User: The target is a PqqD family protein from Entotheonella.

Target sequence: MQTSLPRQVIPKTDVLFQPLNGESILLNLYTEQYYSLDDVGTRMWELFKAHGHVDTVIQHLLAVYNVEEGHLRRDLAVLIDHLVAAKLVTTEV

Starting nanobody: QVQLQESGGGSVQAGGSLTLSCAASGYTFSEYNMGWFRQAPGKENEGVAAIADNSFFRTYADSVKGRFTISRDNAKDTVYLRMNSLKPEDTAIYYCASWRGYVTLDPEDPYWGQGTQVTVSS

Modelled complex:
Amino acid sequence: MQTSLPRQVIPKTDVLFQPLNGESILLNLYTEQYYSLDDVGTRMWELFKAHGHVDTVIQHLLAVYNVEEGHLRRDLAVLIDHLVAAKLVTTEV
Amino acid sequence: QVQLQESGGGSVQAGGSLTLSCAASGYTFSEYNMGWFRQAPGKENEGVAAIADNSFFRTYADSVKGRFTISRDNAKDTVYLRMNSLKPEDTAIYYCASWRGYVTLDPEDPYWGQGTQVTVSS
């Protein structure tokens, strides 16, 4: 598990994203693997696509959710690790 | 010591629904991915669904997507599999599994539960 956050998270262009009732489905076109994100994960994905910079994403999430920042950072780090491993995003430090 | 205990199996007619539960103990549940696997008579064990340690990220076998939903409650150390629109080919022993690393339907050296029977009759 990654203990620090990258500066940027960049969704790959060969990933199909389909929102569905507040959740979403992701298809990696190279691996042909399907994944889904729950409502919170979907919001995180949409913010990565809109902004890319993790600090900006954190600011948006803290403005909406009543959550401790350290907890949010840990949840983001875990999600980013899974997204990288699934080849759905790339990161820049 | 790690213990995984499945429950919620049983018999149901085609088109019906069941929800499986798996209670975990003996380790830090919130640091592990969880998954459901099944073995039908005469067939190989196959991955059904998996969910990330923090719940946000999931994957499903093609044969069950849109019908099955995996979820977890880290406060109760429990993972669930809600199975809708059940078909006779879903008949199998279902196993809960737990592992560190990444969400996959083919984990390396997972911890296994004892299994629970699901039977779907036409």

Reply: Every structure described here, and every gain, loss or lack of change in binding, is computed rather than measured.

User: Numbering sequentially along each chain, binder Phe57 in CDR2 lies against target Tyr35, Leu37, His82, Leu83, Ala86 and Leu88. What does Phe57Ile do?

Reply: Predicted binding is stronger, and this becomes the working design. Ile57 keeps target Tyr35, Leu37 and His82 and adds Leu79, while binder Val103 gains a backbone hydrogen bond to target His82. A compact hydrophobic side chain may let both loops settle closer.

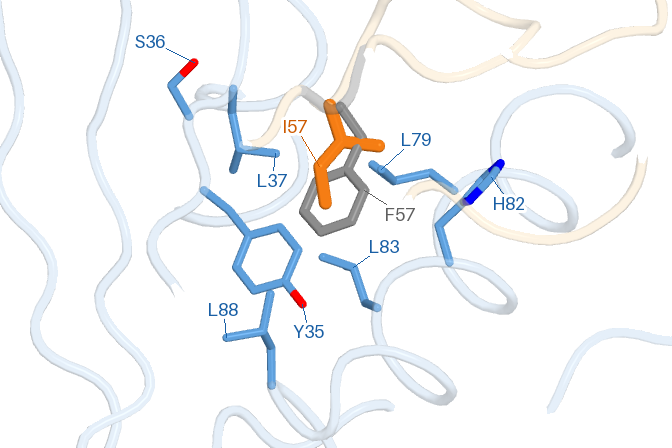
Phe57Ile near target Tyr35, Leu37, Leu79 and His82, with the old side chain gray, the new orange and the target blue. In every panel, a dashed line is a polar contact in that particular model; a bond that most other predictions lack is treated as absent in the text.

User: Binder Thr59 hydrogen-bonds to the target's Tyr34 backbone and touches Tyr35. What about Thr59Trp?

Reply: The variant is predicted to bind much more weakly, so Thr59 stays. No reliable pose emerges; the indole may be too bulky beside this target strand.

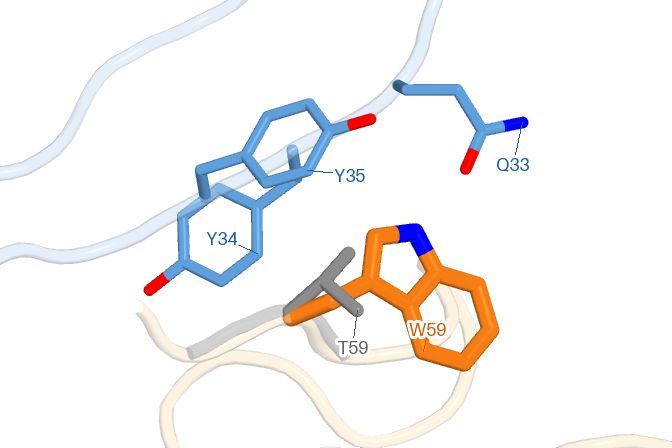
Thr59Trp overlaid on the earlier pose, beside target Gln33, Tyr34 and Tyr35.

User: And Asp53Ser/Phe56Leu? Binder Asp53 hydrogen-bonds to target His82. Binder Phe56 pairs backbones with target Asp38 and contacts it, Val40, Met44, Asp75 and Leu79.

Reply: The pair is predicted to bind more tightly, and both changes carry forward. Ser53 only grazes target Val78. Leu56 keeps the backbone bond and most of the packing, trading target Asp38 for Gly41. Binder Asn33 and Asn54 gain hydrogen bonds to target His82 and Asp75, respectively, perhaps outweighing binder Arg58's lost salt bridge to target Glu23.

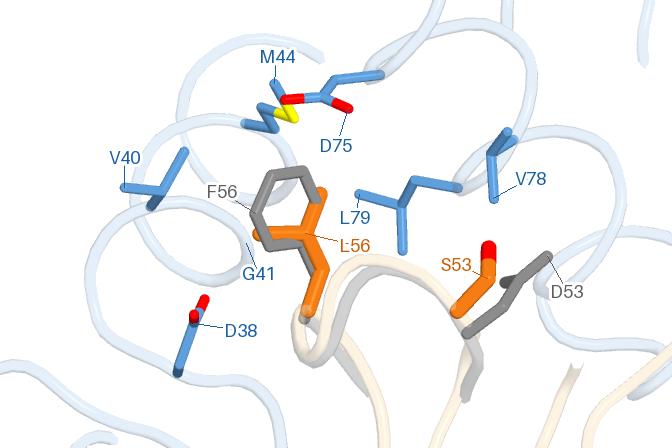
Asp53Ser/Phe56Leu with target Asp38, Gly41, Met44, Val78 and Leu79.

User: What about Thr59Leu/Tyr102Trp? Thr59 meets target Tyr34 and Tyr35, while Tyr102 in CDR3 rests on target Asp81, His82 and Ala85.

Reply: Predicted binding is far weaker, and neither is kept. Trp102 has the same partners. Leu59 touches target Gln33 and Tyr35 but loses the bond to Tyr34, and binder Asn33 loses its bond too. These losses may matter more than binder Arg58's recovered salt bridge.

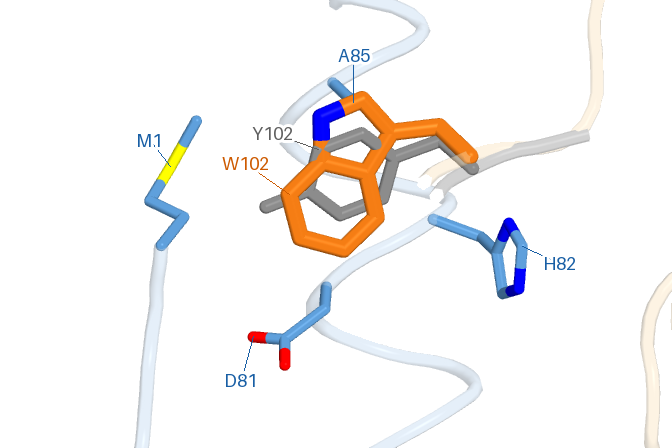
Tyr102Trp beside target Asp81, His82 and Ala85.

User: Binder Ile57 contacts target Tyr35, Leu37, Leu79 and His82, and binder Arg58 pairs backbones with target Ser36. How does Ile57Gln/Arg58Tyr fare?

Reply: It is predicted to bind much more weakly than the working design. Its placement is uncertain. Burying polar glutamine in a hydrophobic patch could be costly, though this round cannot separate the changes.

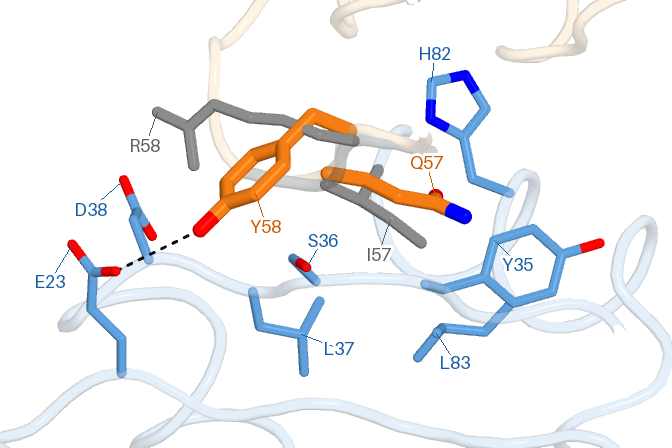
Ile57Gln/Arg58Tyr with target Glu23, Tyr35, Ser36, Leu37 and His82.

User: Binder Leu56 bonds to the target's Asp38 backbone and sits among Val40, Gly41, Met44, Asp75 and Leu79. What does the reversal Leu56Phe do?

Reply: Predicted binding is weaker, so leucine stays. Phenylalanine reaches the same residues, but binder Asn33 and Asn54 lose the hydrogen bonds gained in round three. The larger ring may shift how the binder sits.

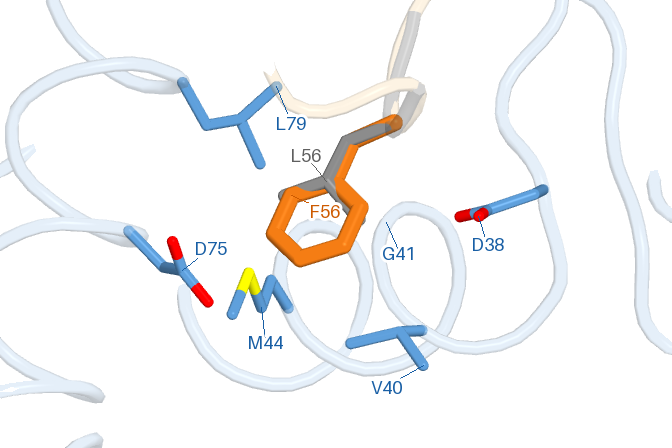
Leu56Phe among target Val40, Gly41, Met44, Asp75 and Leu79.

User: And Leu56Val/Ile57Leu, where the old residues cover the target's Met44 and Leu37 patches and share Leu79?

Reply: This pair is predicted to bind far more weakly and is dropped. Val56 keeps its backbone bond but packs against only target Asp38 and Leu79, while Leu57 loses target Leu79. Both remain hydrophobic, suggesting that reach and shape matter too.

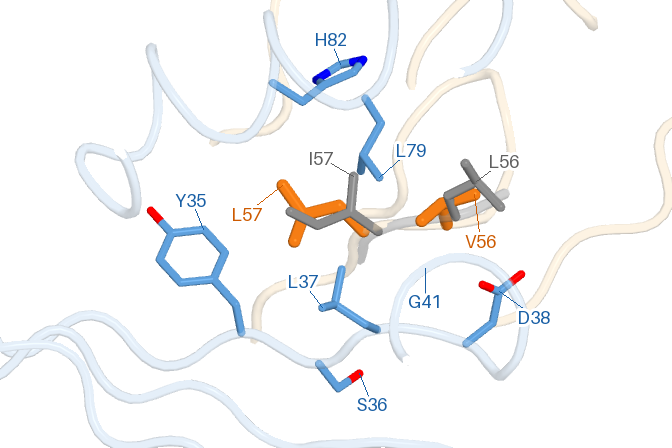
Leu56Val/Ile57Leu near target Tyr35, Leu37, Asp38 and Leu79.

User: What about Ile57Val/Tyr102Asn? Ile57 spans target Tyr35, Leu37, Leu79 and His82; Tyr102 covers target Asp81, His82 and Ala85.

Reply: Predicted binding is much weaker, leaving the working design as it is. Val57 no longer reaches target Leu79, and Asn102 retains only target Ala85. Both smaller side chains cover less of the helix, so either could be responsible.

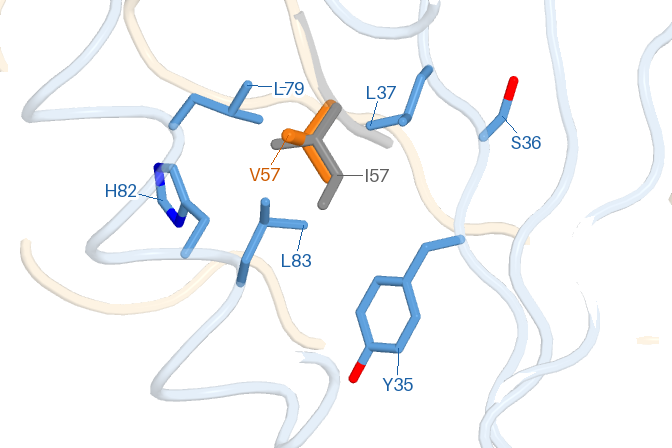
Ile57Val beside target Tyr35, Leu37, Leu79 and His82.

User: Binder Ser53 brushes target Val78, and binder Arg58 has its backbone bond to target Ser36. What follows from Ser53Asn/Arg58Tyr?

Reply: Weaker predicted binding, so neither carries forward. Asn53 hydrogen-bonds to target His82, while Tyr58 adds a bond to target Glu23 and lies along Ser36, Leu37 and Asp38. However, binder Asn33 and Asn54 each lose a hydrogen bond, so the new contacts may displace more useful ones.

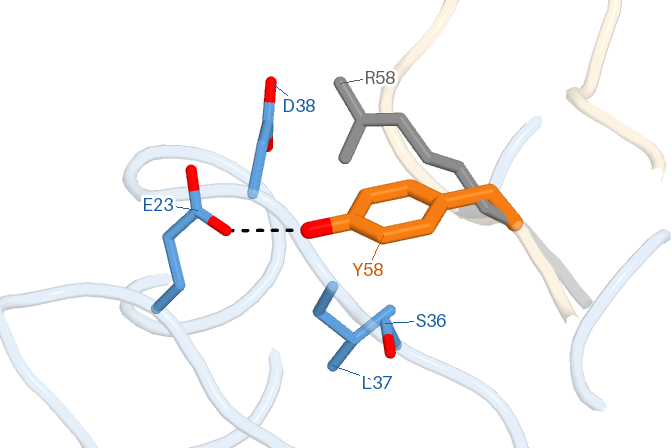
Arg58Tyr with target Glu23, Ser36, Leu37 and Asp38.

User: What does Leu56Val do alone, given leucine's contacts with target Val40, Gly41, Met44, Asp75 and Leu79?

Reply: It is predicted to bind much more weakly and is set aside. Of those target partners, valine keeps only Leu79, adding packing against Asp38. It seems too short for the pocket, and could by itself account for round seven's result.

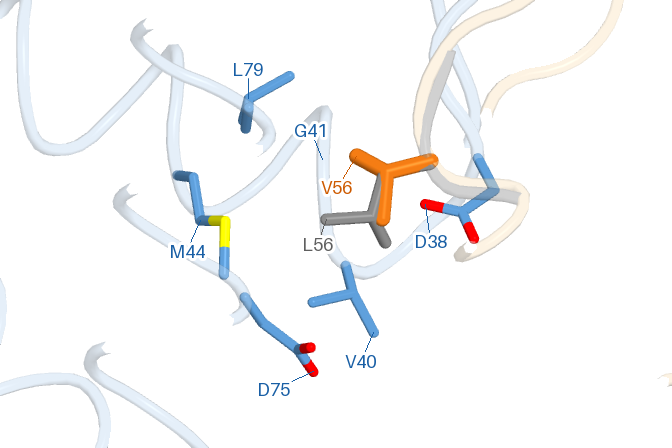
Leu56Val among target Asp38, Val40, Met44 and Leu79.

User: Val103 in CDR3 touches target Tyr35 and His82, with a backbone hydrogen bond to the latter. How about Val103Trp?

Reply: Predicted binding is far weaker, and valine stays. There is no dependable pose to inspect, but tryptophan may crowd the space between those target rings.

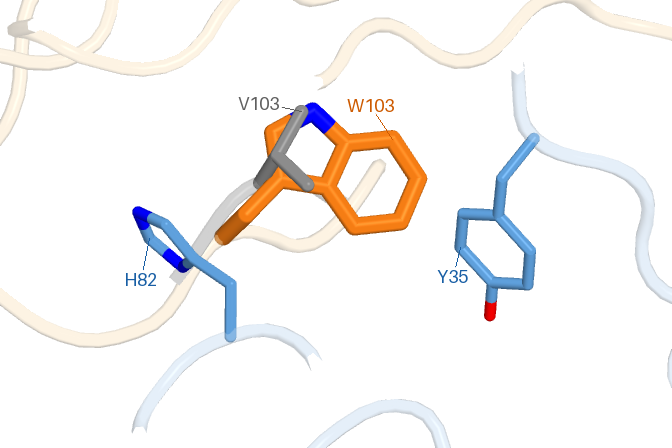
Val103Trp beside target Tyr35 and His82.

User: Ala52 in CDR2 rests against target His82. What does Ala52Thr do?

Reply: The variant is predicted to bind much more weakly, so alanine remains. Threonine still touches target His82, but binder Asn33 loses its bond there, and binder Leu56 leaves target Gly41. The added bulk probably disturbs a close fit.

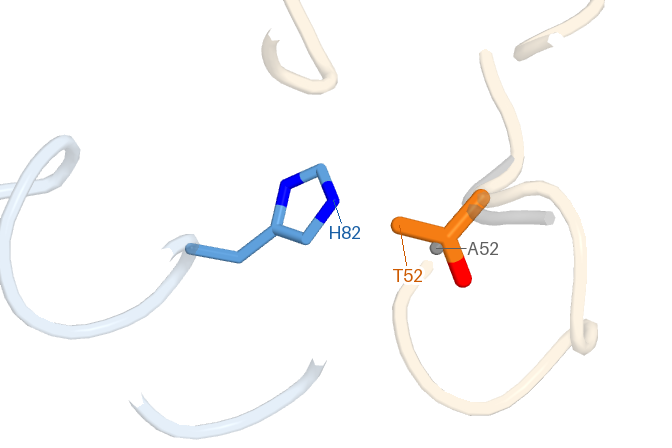
Ala52Thr next to target His82.

User: And Leu56Trp/Ile57Gln, replacing the side chains that meet target Met44, Leu37 and Leu79?

Reply: Predicted binding is much weaker, and both are discarded. The binder cannot be placed with confidence. Tryptophan may overfill one hydrophobic site, while glutamine may be too polar for the other.

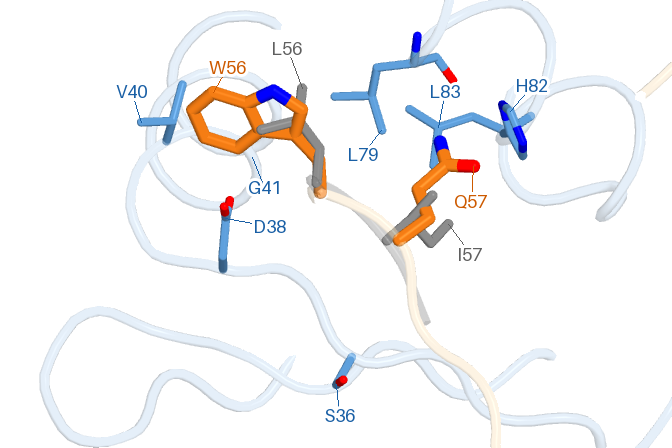
Leu56Trp/Ile57Gln overlaid on the earlier pose, near target Asp38, Val40, Leu79 and His82.

User: Binder Ala52 and Ile57 both touch target His82, and the isoleucine also meets target Tyr35, Leu37 and Leu79. What about Ala52Ser/Ile57Phe?

Reply: It is predicted to bind more weakly and is not kept. Ser52 stays on target His82, and Phe57 adds target Leu83, Ala86 and Leu88, but binder Val103 loses target Tyr35. As in round one, the ring's broader contact seems not to mean a better fit, though serine may contribute.

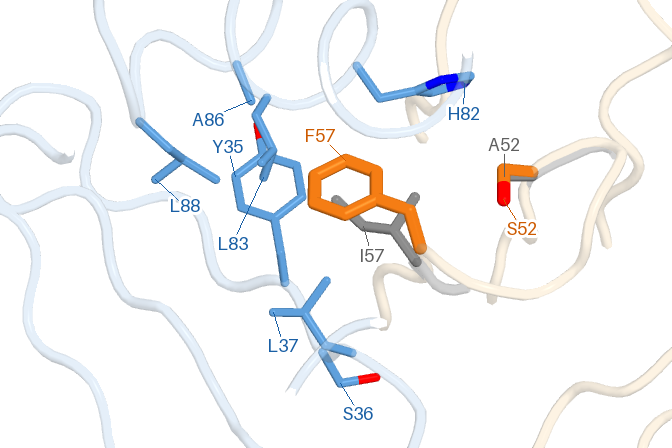
Ala52Ser/Ile57Phe with target Tyr35, His82, Leu83, Ala86 and Leu88.

User: What about Arg58Lys, at the backbone pairing with target Ser36?

Reply: Predicted binding is weaker, so arginine stays. Lysine preserves the charge and backbone bond, and only binder Asn54's packing against target Asp75 is lost. The contacts do not clearly explain this result.

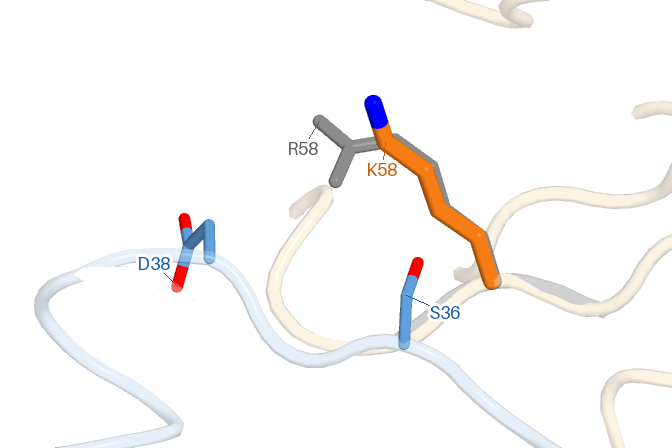
Arg58Lys beside target Ser36 and Asp38.

User: How does Ala52Met fare, where alanine meets target His82?

Reply: It is predicted to bind far more weakly and is dropped. Methionine reaches target Val78 as well as His82, but binder Asn33, Asn54 and Leu56 each lose an interaction. The longer side chain may wedge the surfaces apart.

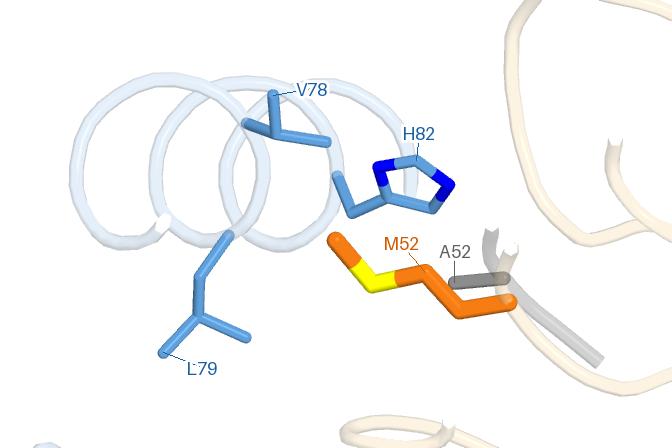
Ala52Met near target Val78, Leu79 and His82.

User: And Val103Lys, where valine lies against target Tyr35 and His82?

Reply: Predicted binding is much weaker, so valine is retained. No trustworthy pose results. A long, charged side chain probably suits this snug site poorly.

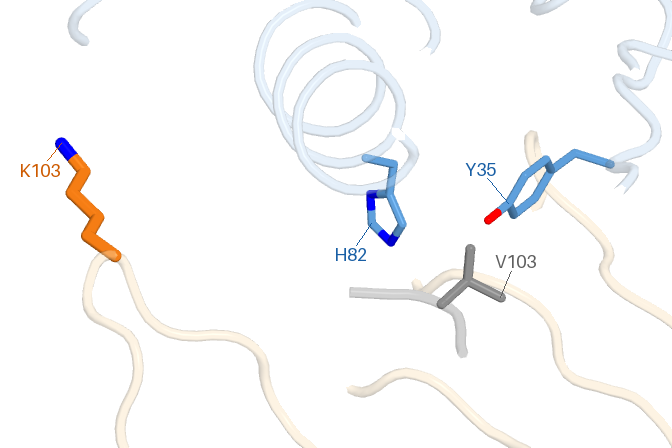
Val103Lys overlaid on the earlier pose, beside target Tyr35 and His82.

User: What does Thr59Lys do, given threonine's bond to the target's Tyr34 backbone and its contact with Tyr35?

Reply: The variant is predicted to bind more tightly and becomes the working design. Lys59 keeps both interactions and adds a hydrogen bond to target Gln33. Binder Tyr60 gains a backbone bond to target Tyr34, although binder Leu56 loses target Gly41. Lysine's flexible stem and polar tip probably extend the contact along this strand.

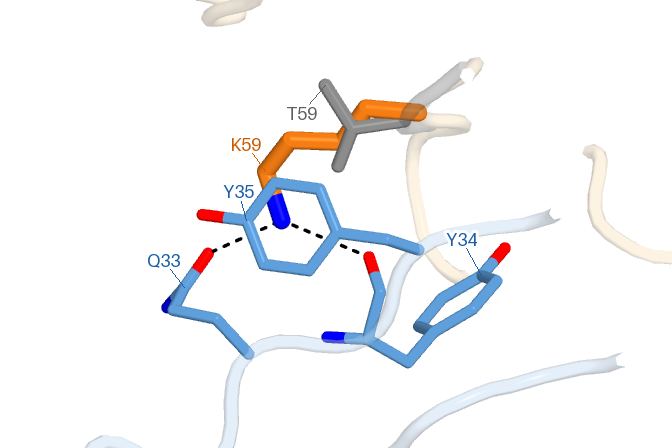
Thr59Lys with target Gln33, Tyr34 and Tyr35.

User: Which design comes out best overall?

Reply: The one carrying Asp53Ser/Phe56Leu/Phe57Ile/Thr59Lys, whose predicted binding is much stronger than the starting nanobody's.

Final sequence: QVQLQESGGGSVQAGGSLTLSCAASGYTFSEYNMGWFRQAPGKENEGVAAIASNSLIRKYADSVKGRFTISRDNAKDTVYLRMNSLKPEDTAIYYCASWRGYVTLDPEDPYWGQGTQVTVSS

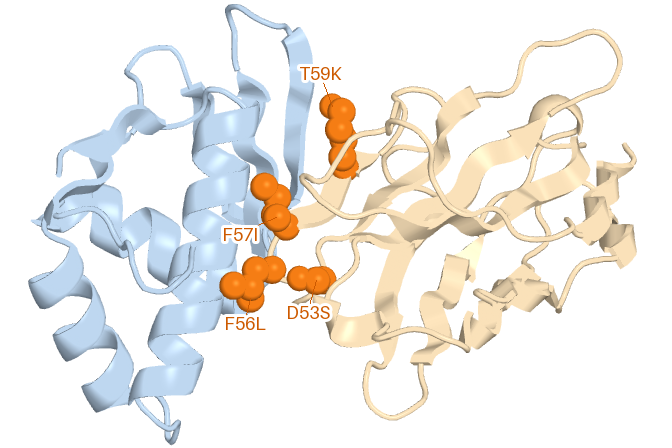
The final complex, with the target pale blue, the binder pale orange and the changed side chains as orange spheres.

User: What does this target want from a binder?

Reply: The predictions favor a CDR2 that runs along the target's backbone from Tyr34 to Asp38 and sets medium-sized hydrophobic side chains against its helices. In the binder, that means leucine at 56 and isoleucine at 57, followed by arginine at 58, which forms a salt bridge with target Glu23 in the final model, and a flexible hydrogen-bond donor, lysine, at 59.

Around target His82, they favor the binder's small Ala52 and compact Val103. Binder Ser53 and aromatic Tyr102 are less certain preferences, since those positions change only alongside others.

They disfavor extra bulk at binder positions 52 and 103, valine at 56, and aromatic rings at 56, 57 or 59, with glutamine at 57 also suspect. Many variants with weaker predicted binding lose hydrogen bonds from binder Asn33 or Asn54, so weigh each added contact against what it disturbs nearby.